# Reading a minibinder's interface with RsfS

The starting design is a 65-residue, three-helix minibinder against RsfS, a ribosomal silencing factor from Gammaproteobacteria. Helix 2 lies across the target's strands, helix 1 meets a loop, and helix 3 rests against a target helix.

Target: MSVEVSPETLLKLVTASLGDGKAEDIRVLDVRGVTSITDYMVIASGRSVRQVKALVDRVIEAVRKKNIRPLGIEGANIGEWILIDYGDVVVHTMRPETRTFYQLEKLWDQSELGSDLATAKVDS

Starting design: SNEVEETKESIKYLMNELRKAKKEGDEQKMIEDVAIMMYLIRLLPPKDKKKFKNLVKDLIKEVRQ

Predicted complex (target, then binder):
């Protein structure tokens, strides 16, 4: 029997995984008042590109134990800002420098935020 | 489609929220608004994605000043 994981259970698993990986400044946004497409957005920081990637891998591994795969992953090659789309929960993991408004403009300007840049997919 | 139009309206709402956050000096809220828009724009068809990416780029430049 397929197990449906509630958005809140998935959210807890994601935030716990980020915490275990020593992510900084974990914030949870309830976005149900903004869009009907997803419920929660999690934003967290890793101190380096290496840690950002490690945090993402940790989340994916933990969530895979519940037989849930990402619907999409963006930004994994560069690792400055990695987005994991789980449908009900979207996870943003980024370097602290990227969490300043100046750096977001820079990334947006380079099309990494919404372009057809190569993304690492989590398959088998 | 209805879902695409809802997404566009959500992005427009967030663009206004970004302006408000700038006026309030709330940089964390500005970053959160941008993060949500980044996700939503990726869901749009290619033509709309390009259009909204440019609109948000212009807004980010505007509020930086």
């Amino acid at each position: 029997m397929s197990v449906e994981v509630s958005p809140e259970t998935l959210l807890k698993l994601v935030t716990a995984s980020l915490g275990d990986g020593k992510a900084e400044d974990i914030r949870v946004l309830d976005v149900r008042g903004v869009t009907s497409i997803t419920d929660y957005m999690v934003i967290a920081s890793g101190r380096s590109v290496r840690q950002v990637k490690a945090l993402v891998d940790r989340v994916i591994e933990a969530v895979r134990k519940k037989n849930i795969r990402p619907l999409g992953i963006e930004g994994a090659n560069i690792g400055e800002w990695i987005l994991i789309d789980y449908g009900d929960v979207v996870v943003h993991t980024m370097r602290p420098e990227t969490r300043t408004f100046y750096q977001l403009e820079k990334l947006w300007d380079q099309s990494e935020l919404g372009s057809d840049l190569a993304t690492a997919k989590v398959d088998s | 489609s209805n879902e695409v139009e809802e997404t566009k309206e959500s992005i427009k709402y967030l663009m206004n929220e970004l302006r408000k956050a700038k006026k309030e000096g709330d940089e964390q809220k500005m970053i959160e608004d941008v993060a949500i828009m980044m996700y939503l724009i990726r869901l749009l068809p290619p033509k709309d994605k390009k259009k909204f990416k440019n609109l948000v780029k212009d807004l980010i430049k505007e509020v930086r000043q």

All structures and binding changes here come from computation, and none has been checked by experiment. Substitutions are always in the binder, and the residues they contact are the target's.

## Design 1

Q: Ile31 touches target Arg99, Thr100 and Leu104; Ala35 touches Trp81 and His92; Tyr39 lies against Met41, Asp85 and Val90. How should I31V, A35L and Y39F bind relative to the starting design?

A: Likely better, and this becomes the current lead. Val31 adds Phe101, Leu35 reaches Ile43 and Met94, and Phe39 gains Leu83. Fuller nonpolar packing on the strands may explain the gain, though no substitution is isolated.

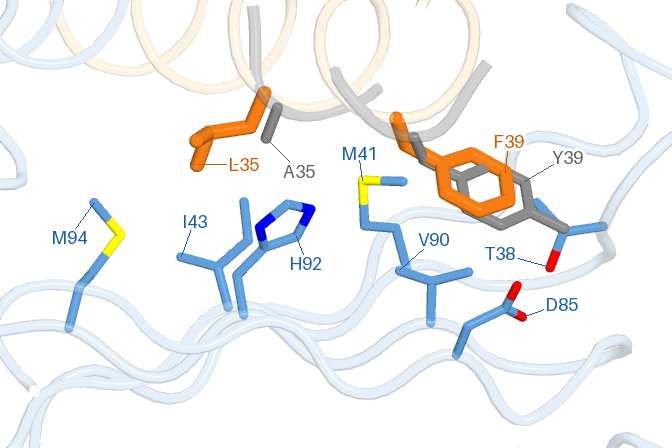
Y39F and A35L (old side chains gray, new orange) beside target Met41, Ile43, Val90 and Met94 (blue). The close-ups each come from a single predicted structure, whose polar contacts are dashed; the discussion ignores those that don't recur across predictions.

## Design 2

Q: Glu32 forms a salt bridge with target Arg27, Leu35 touches Ile43, His92 and Met94, and Lys50 has no stable contact. Are E32Q, L35F and K50Y predicted to strengthen or weaken the current lead's complex?

A: They weaken it greatly in the model. Gln32 loses the bridge, and Tyr50 finds no partner. Phe35 adds Trp81, Leu104 and Leu107, but its ring may crowd the site.

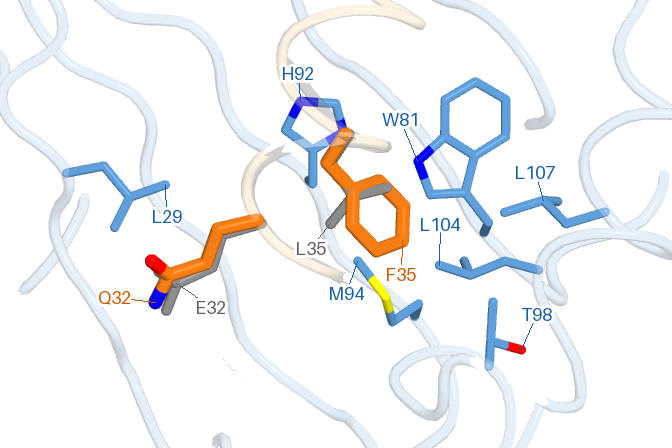
L35F and E32Q with target Leu29, Trp81, His92 and Met94.

## Design 3

Q: Binder Val34 and Ile60 both touch target Phe101 and Trp108, while Leu35 sits on the strands. Is the predicted effect of V34L, L35F and I60H on affinity enhancing, neutral or detrimental?

A: Strongly detrimental. No reliable bound arrangement emerges, so contacts cannot explain it. Enlarging two adjacent interface residues may leave helix 2 unable to settle.

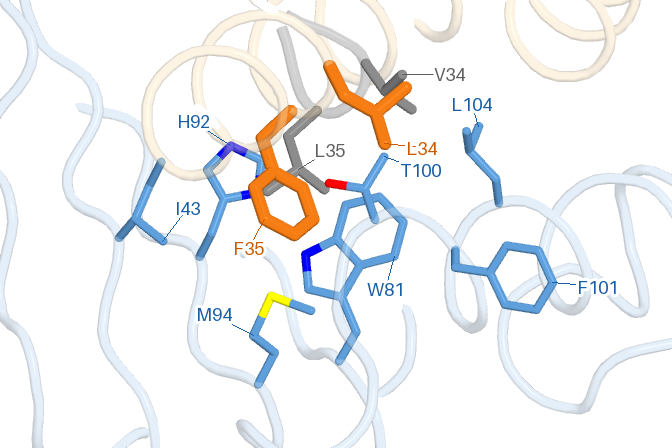
L35F and V34L with target Trp81, His92, Phe101 and Leu104.

## Design 4

Q: Thr7 grazes target Ile37, and Ile60 touches Phe101, Glu105 and Trp108. With T7L and I60M, is modelled binding stronger or weaker?

A: Stronger, making this the current lead. Leu7 packs against Ile37, and Met60 adds Leu104. Both longer side chains plausibly reach nonpolar surface that was poorly covered.

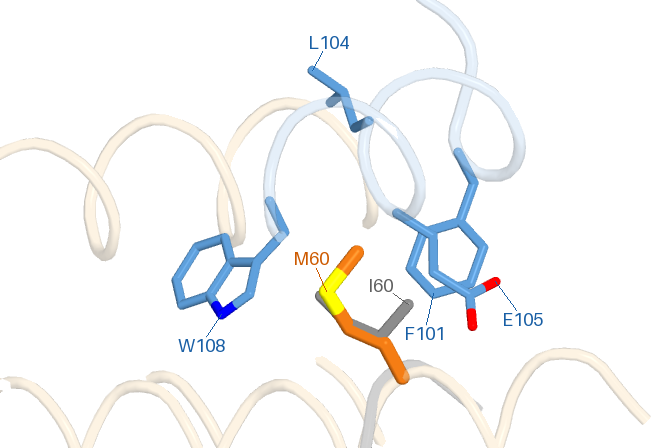
I60M with target Phe101, Leu104, Glu105 and Trp108.

## Design 5

Q: Leu35 contacts target Met94 and Leu104 among others, Arg42 pairs with Glu74 and Asp85, and Lys57 pairs with Asp109. Are L35A, R42Y and K57A expected to make the binder less effective?

A: Yes, less effective. Ala35 loses Met94 and Leu104, and those salt bridges disappear, although Tyr42 hydrogen-bonds to Asp85. The binder shifts, breaking helix 1's hydrogen bonds to the loop. Any of these losses could contribute.

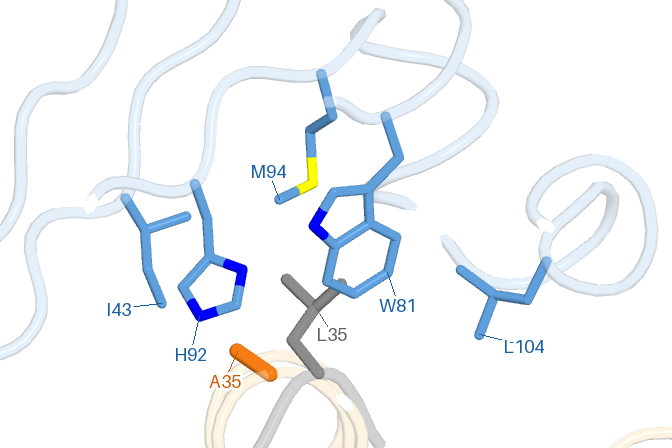
L35A with target Ile43, Trp81, Met94 and Leu104.

## Design 6

Q: Binder Val31 touches target Arg99, Thr100 and Leu104, Lys50 has no lasting partner, and Lys61 brushes Glu105. What binding is expected from V31H, K50R and K61T?

A: Likely poorer than the current lead's. His31 hydrogen-bonds to the Arg99 backbone and Thr61 to Glu105, while Arg50 stays free. Binder Val34 loses Trp108, suggesting that the bulkier histidine disturbs nearby packing.

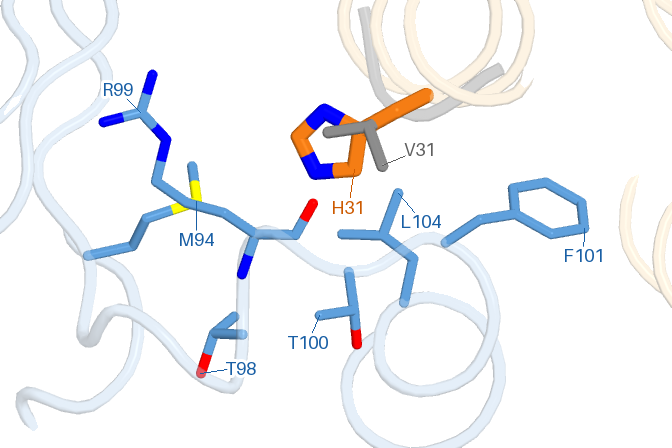
V31H with target Arg99, Thr100, Phe101 and Leu104.

## Design 7

Q: Leu40 touches target Thr35, Met60 spans Phe101, Leu104, Glu105 and Trp108, and Arg64 pairs with Glu105. Do L40F, M60Q and R64T strengthen or weaken the modelled complex?

A: Neither, so the current lead stays. Phe40 adds target Val34, Gln60 hydrogen-bonds to Trp108, and Thr64 touches Phe101. These gains may offset the lost packing and salt bridge.

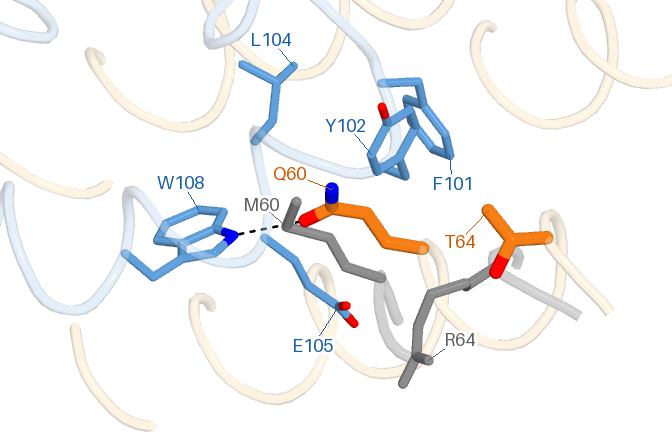
M60Q and R64T with target Phe101, Glu105 and Trp108.

## Design 8

Q: Glu6 hydrogen-bonds to target Ser36, Phe39 covers Met41, Leu83 and Val90, and Met60 lies between Phe101 and Trp108. How would you classify the computed effect of E6T, F39H and M60W on affinity?

A: Severely detrimental. The model cannot place the binder with confidence, leaving the cause open. A shortened hydrogen-bond partner, a polar ring on greasy surface and an oversized tryptophan are all candidates.

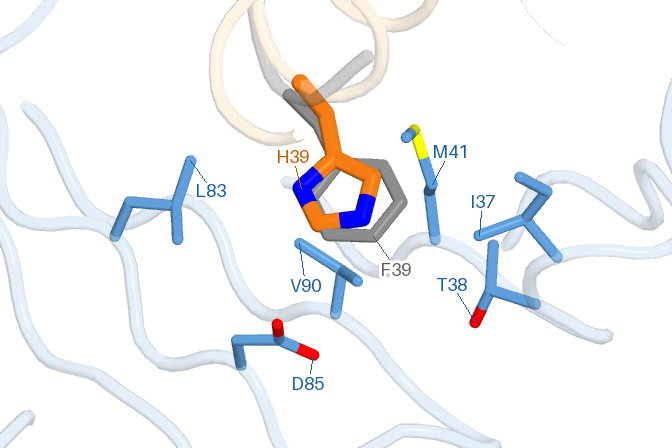
F39H with target Met41, Leu83, Asp85 and Val90.

## Design 9

Q: Leu35 nestles against target Ile43, His92 and Met94, Leu40 touches Thr35, and Lys49 touches Leu113. Which word fits predicted binding with L35A, L40F and K49L: stronger or weaker?

A: Weaker, by a wide margin. Ala35 only skims its neighbours, while Phe40 adds target Val34 and Leu49 keeps Leu113. L40F also appears in the neutral design 7, so the emptied space at 35 is the likelier cause.

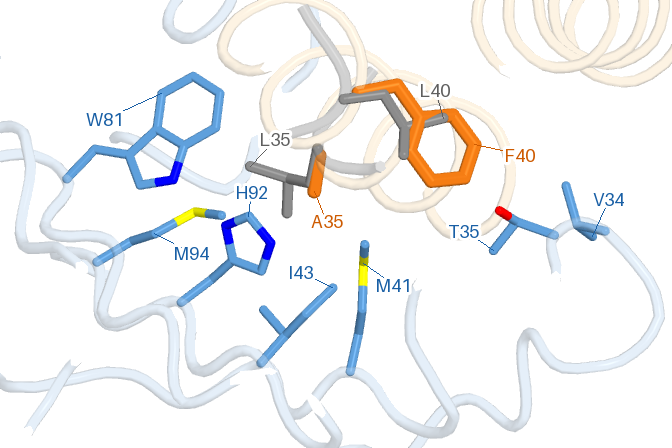
L35A and L40F with target Val34, Thr35, Ile43 and Met94.

## Design 10

Q: Glu6 bonds to target Ser36, Glu32 rests on Leu29, and Met37 grazes Trp108. Should E6H, E32D and M37W leave the binder less effective?

A: Yes, predicted binding is far poorer. Asp32 pairs with Arg27, but neither His6 nor Trp37 holds a contact, and binder Val34 loses Trp108. The missing loop anchor and disturbed packing probably outweigh the new bridge.

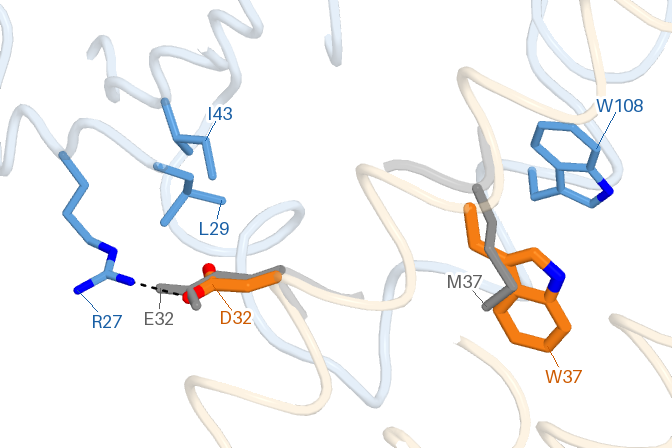
E32D and M37W with target Arg27, Leu29 and Trp108.

## Design 11

Q: Ile36 touches target Leu29, Val31 and Met41; Met38 touches Trp81, Leu107 and Trp108; Arg42 pairs with Glu74 and Asp85. What is the expected binding outcome of I36L, M38A and R42Y?

A: Likely improved, and this becomes the current lead. Leu36 trades Leu29 for target Val34, Ala38 keeps both tryptophans, and Tyr42 lies against Glu74, Leu83 and Asp85. A smaller residue at 38 may let helix 2 seat better. R42Y also appears in the weaker design 5, so its value may depend on its neighbours.

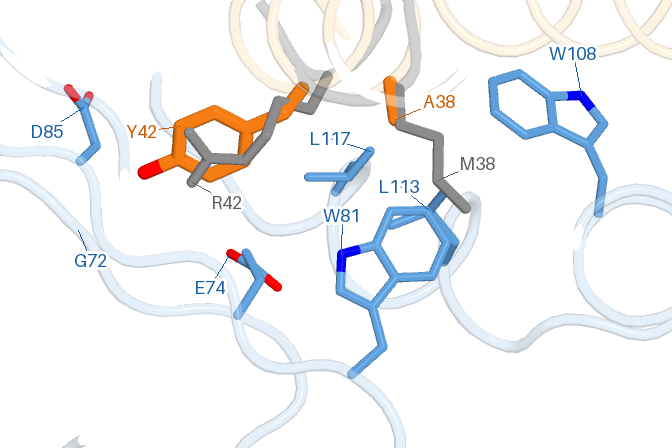
R42Y and M38A with target Glu74, Trp81, Asp85 and Trp108.

## Design 12

Q: Leu35 reaches target Met41, Ile43, Trp81, His92, Met94 and Leu104; Tyr42 covers Leu83; Pro46 has no regular contact. Would L35N, Y42V and P46V be expected to strengthen or weaken the complex?

A: Weaken it sharply, with no trustworthy placement to inspect. Burying a polar amide in the largely nonpolar site at 35 is a plausible cause, though losing the ring or the proline could also matter.

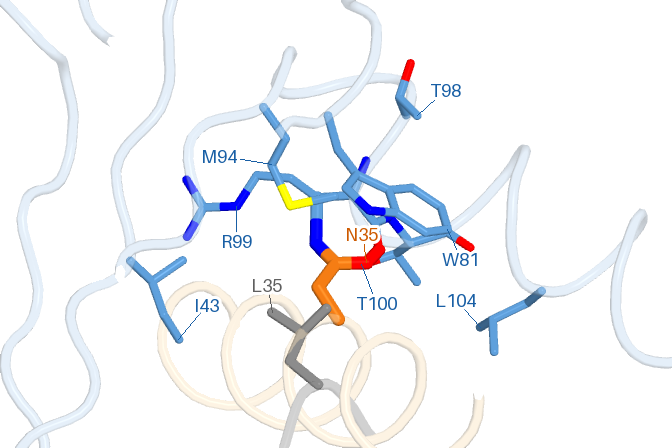
L35N with target Ile43, Trp81, Met94 and Leu104.

## Design 13

Q: Leu7 touches target Ile37, while Ile41 and Lys53 touch Trp108. Are L7I, I41V and K53H enhancing, neutral or detrimental for predicted affinity?

A: Neutral, and they are not kept. Ile7 and Val41 retain their partners. His53 adds hydrogen bonds to Trp108 and the Ser111 backbone, but Lys57 loses its bridge to Asp109, perhaps cancelling the benefit.

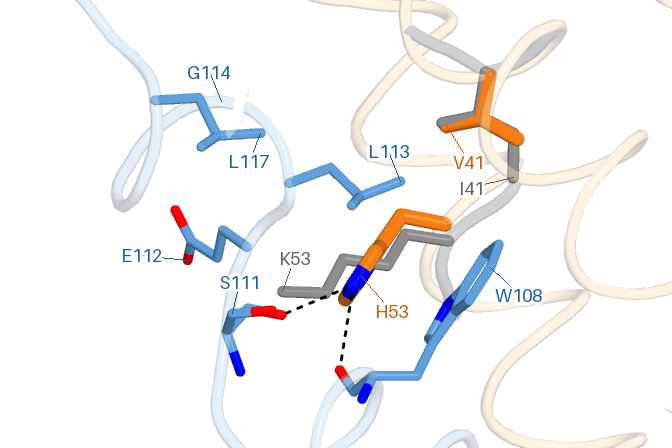
K53H and I41V with target Trp108, Ser111 and Leu113.

## Design 14

Q: Glu5 has no stable contact, Tyr13 touches target Val34, and Lys53 lies against Trp108. Is computed binding stronger or weaker with E5R, Y13E and K53H?

A: About equal, so the current lead stands. Arg5 and Glu13 hold no partners, and His53 only brushes Glu74. The binder shifts, losing Glu6's loop bonds and gaining contacts along helix 2. The contacts do not clearly explain the tie.

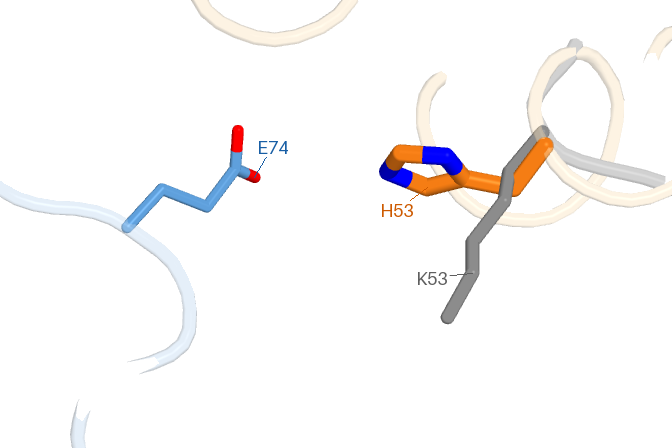
K53H with target Glu74, the old binder overlaid on the new pose.

## Design 15

Q: Lys53 and Lys57 both touch target Trp108, and Lys57 pairs with Asp109. Do K53H and K57G make the binder less effective in the model?

A: No, it is about equally effective, and neither is kept. His53 adds hydrogen bonds to Trp108, Gly57 gives up the bridge, and Lys61 now touches Asp109. That bridge seems dispensable here.

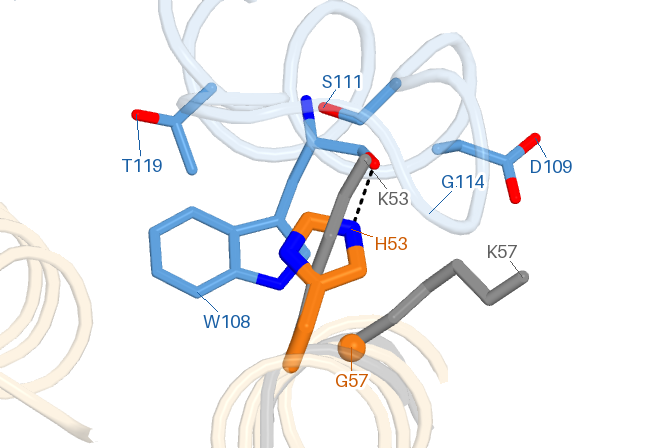
K53H and K57G with target Trp108, Asp109 and Ser111.

## Design 16

Q: Leu7 touches target Ile37, Phe39 covers Thr38, Leu83, Asp85 and Val90, and Met60 reaches Leu104. How are L7A, F39E and M60F expected to compare with the current lead?

A: Binding is likely impaired. Ala7 scarcely reaches Ile37, Phe60 loses Leu104, and Glu39 puts a negative charge beside Asp85. Repulsion and thinner packing probably both contribute.

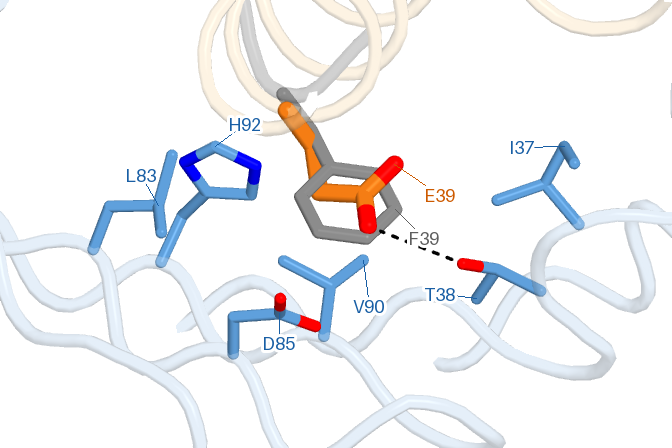
F39E with target Thr38, Leu83, Asp85 and Val90.

## Design 17

Q: Binder Val31 touches target Arg99, Thr100, Phe101 and Leu104, while Lys53 and Met60 both touch Trp108. Do V31I, K53R and M60I strengthen or weaken the predicted complex?

A: They do neither and are not kept. Ile31 loses Arg99, Arg53 pairs with Glu74, and Ile60 trades Trp108 for Tyr102. These conservative changes appear to redistribute contacts without net gain.

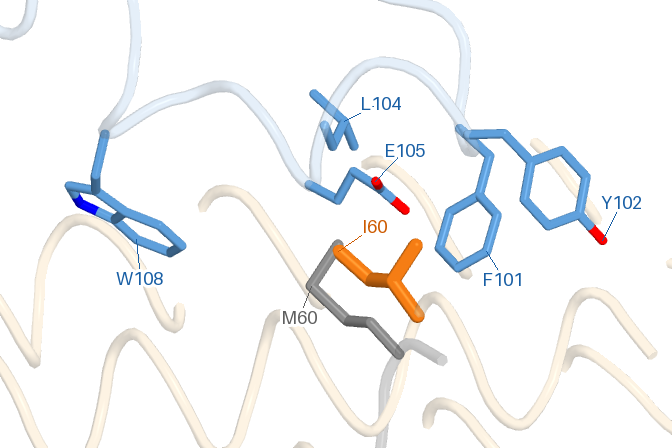
M60I with target Phe101, Tyr102, Leu104 and Trp108.

## The resulting binder

Design 11 is the best overall, carrying T7L, I31V, A35L, I36L, M38A, Y39F, R42Y and I60M. Its interface is modelled with confidence, and it is predicted to bind far better than the starting design.

Final design: SNEVEELKESIKYLMNELRKAKKEGDEQKMVEDVLLMAFLIYLLPPKDKKKFKNLVKDLMKEVRQ

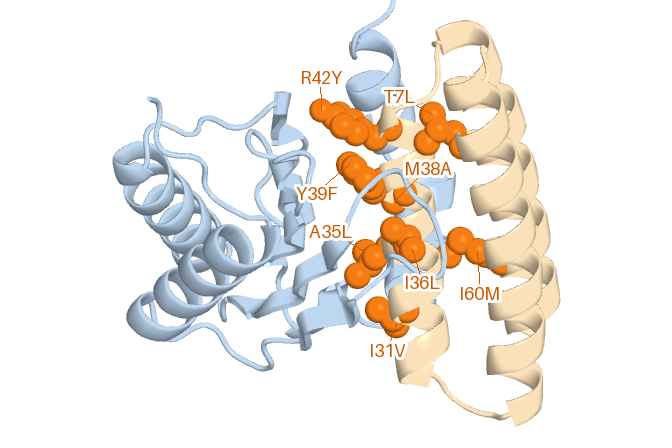
The final complex, with the target pale blue, the binder pale orange and side chains changed from the start as orange spheres.

## What the predictions favor

Because substitutions come in groups, each preference is an inference. Helix 2 carries most of the interface, and the clearest signal is leucine at binder position 35, against target Ile43, Trp81, His92 and Met94. Every design replacing it with alanine, phenylalanine or asparagine is predicted to bind worse.

The predictions also favor phenylalanine at binder 39, over target Leu83 and Val90, and valine or isoleucine at 31, against Leu104. Leucine at 36, alanine at 38 and tyrosine at 42 work as a set.

On the flanks, they favor Glu6 bonding to target Ser36, and leucine or isoleucine at binder 7 against Ile37. Binder Val34 and Met60 cover target Phe101 and Trp108, although isoleucine and glutamine at 60 appear in neutral designs. Binder positions 53, 57 and 64 seem more tolerant.

The changes to avoid are a negative charge beside target Asp85, histidine at binder 31 or 39, and aromatic rings at 35 or 60. Extra hydrogen bonds or salt bridges do not reliably improve predicted binding, and this target appears to reward well-fitted nonpolar side chains most.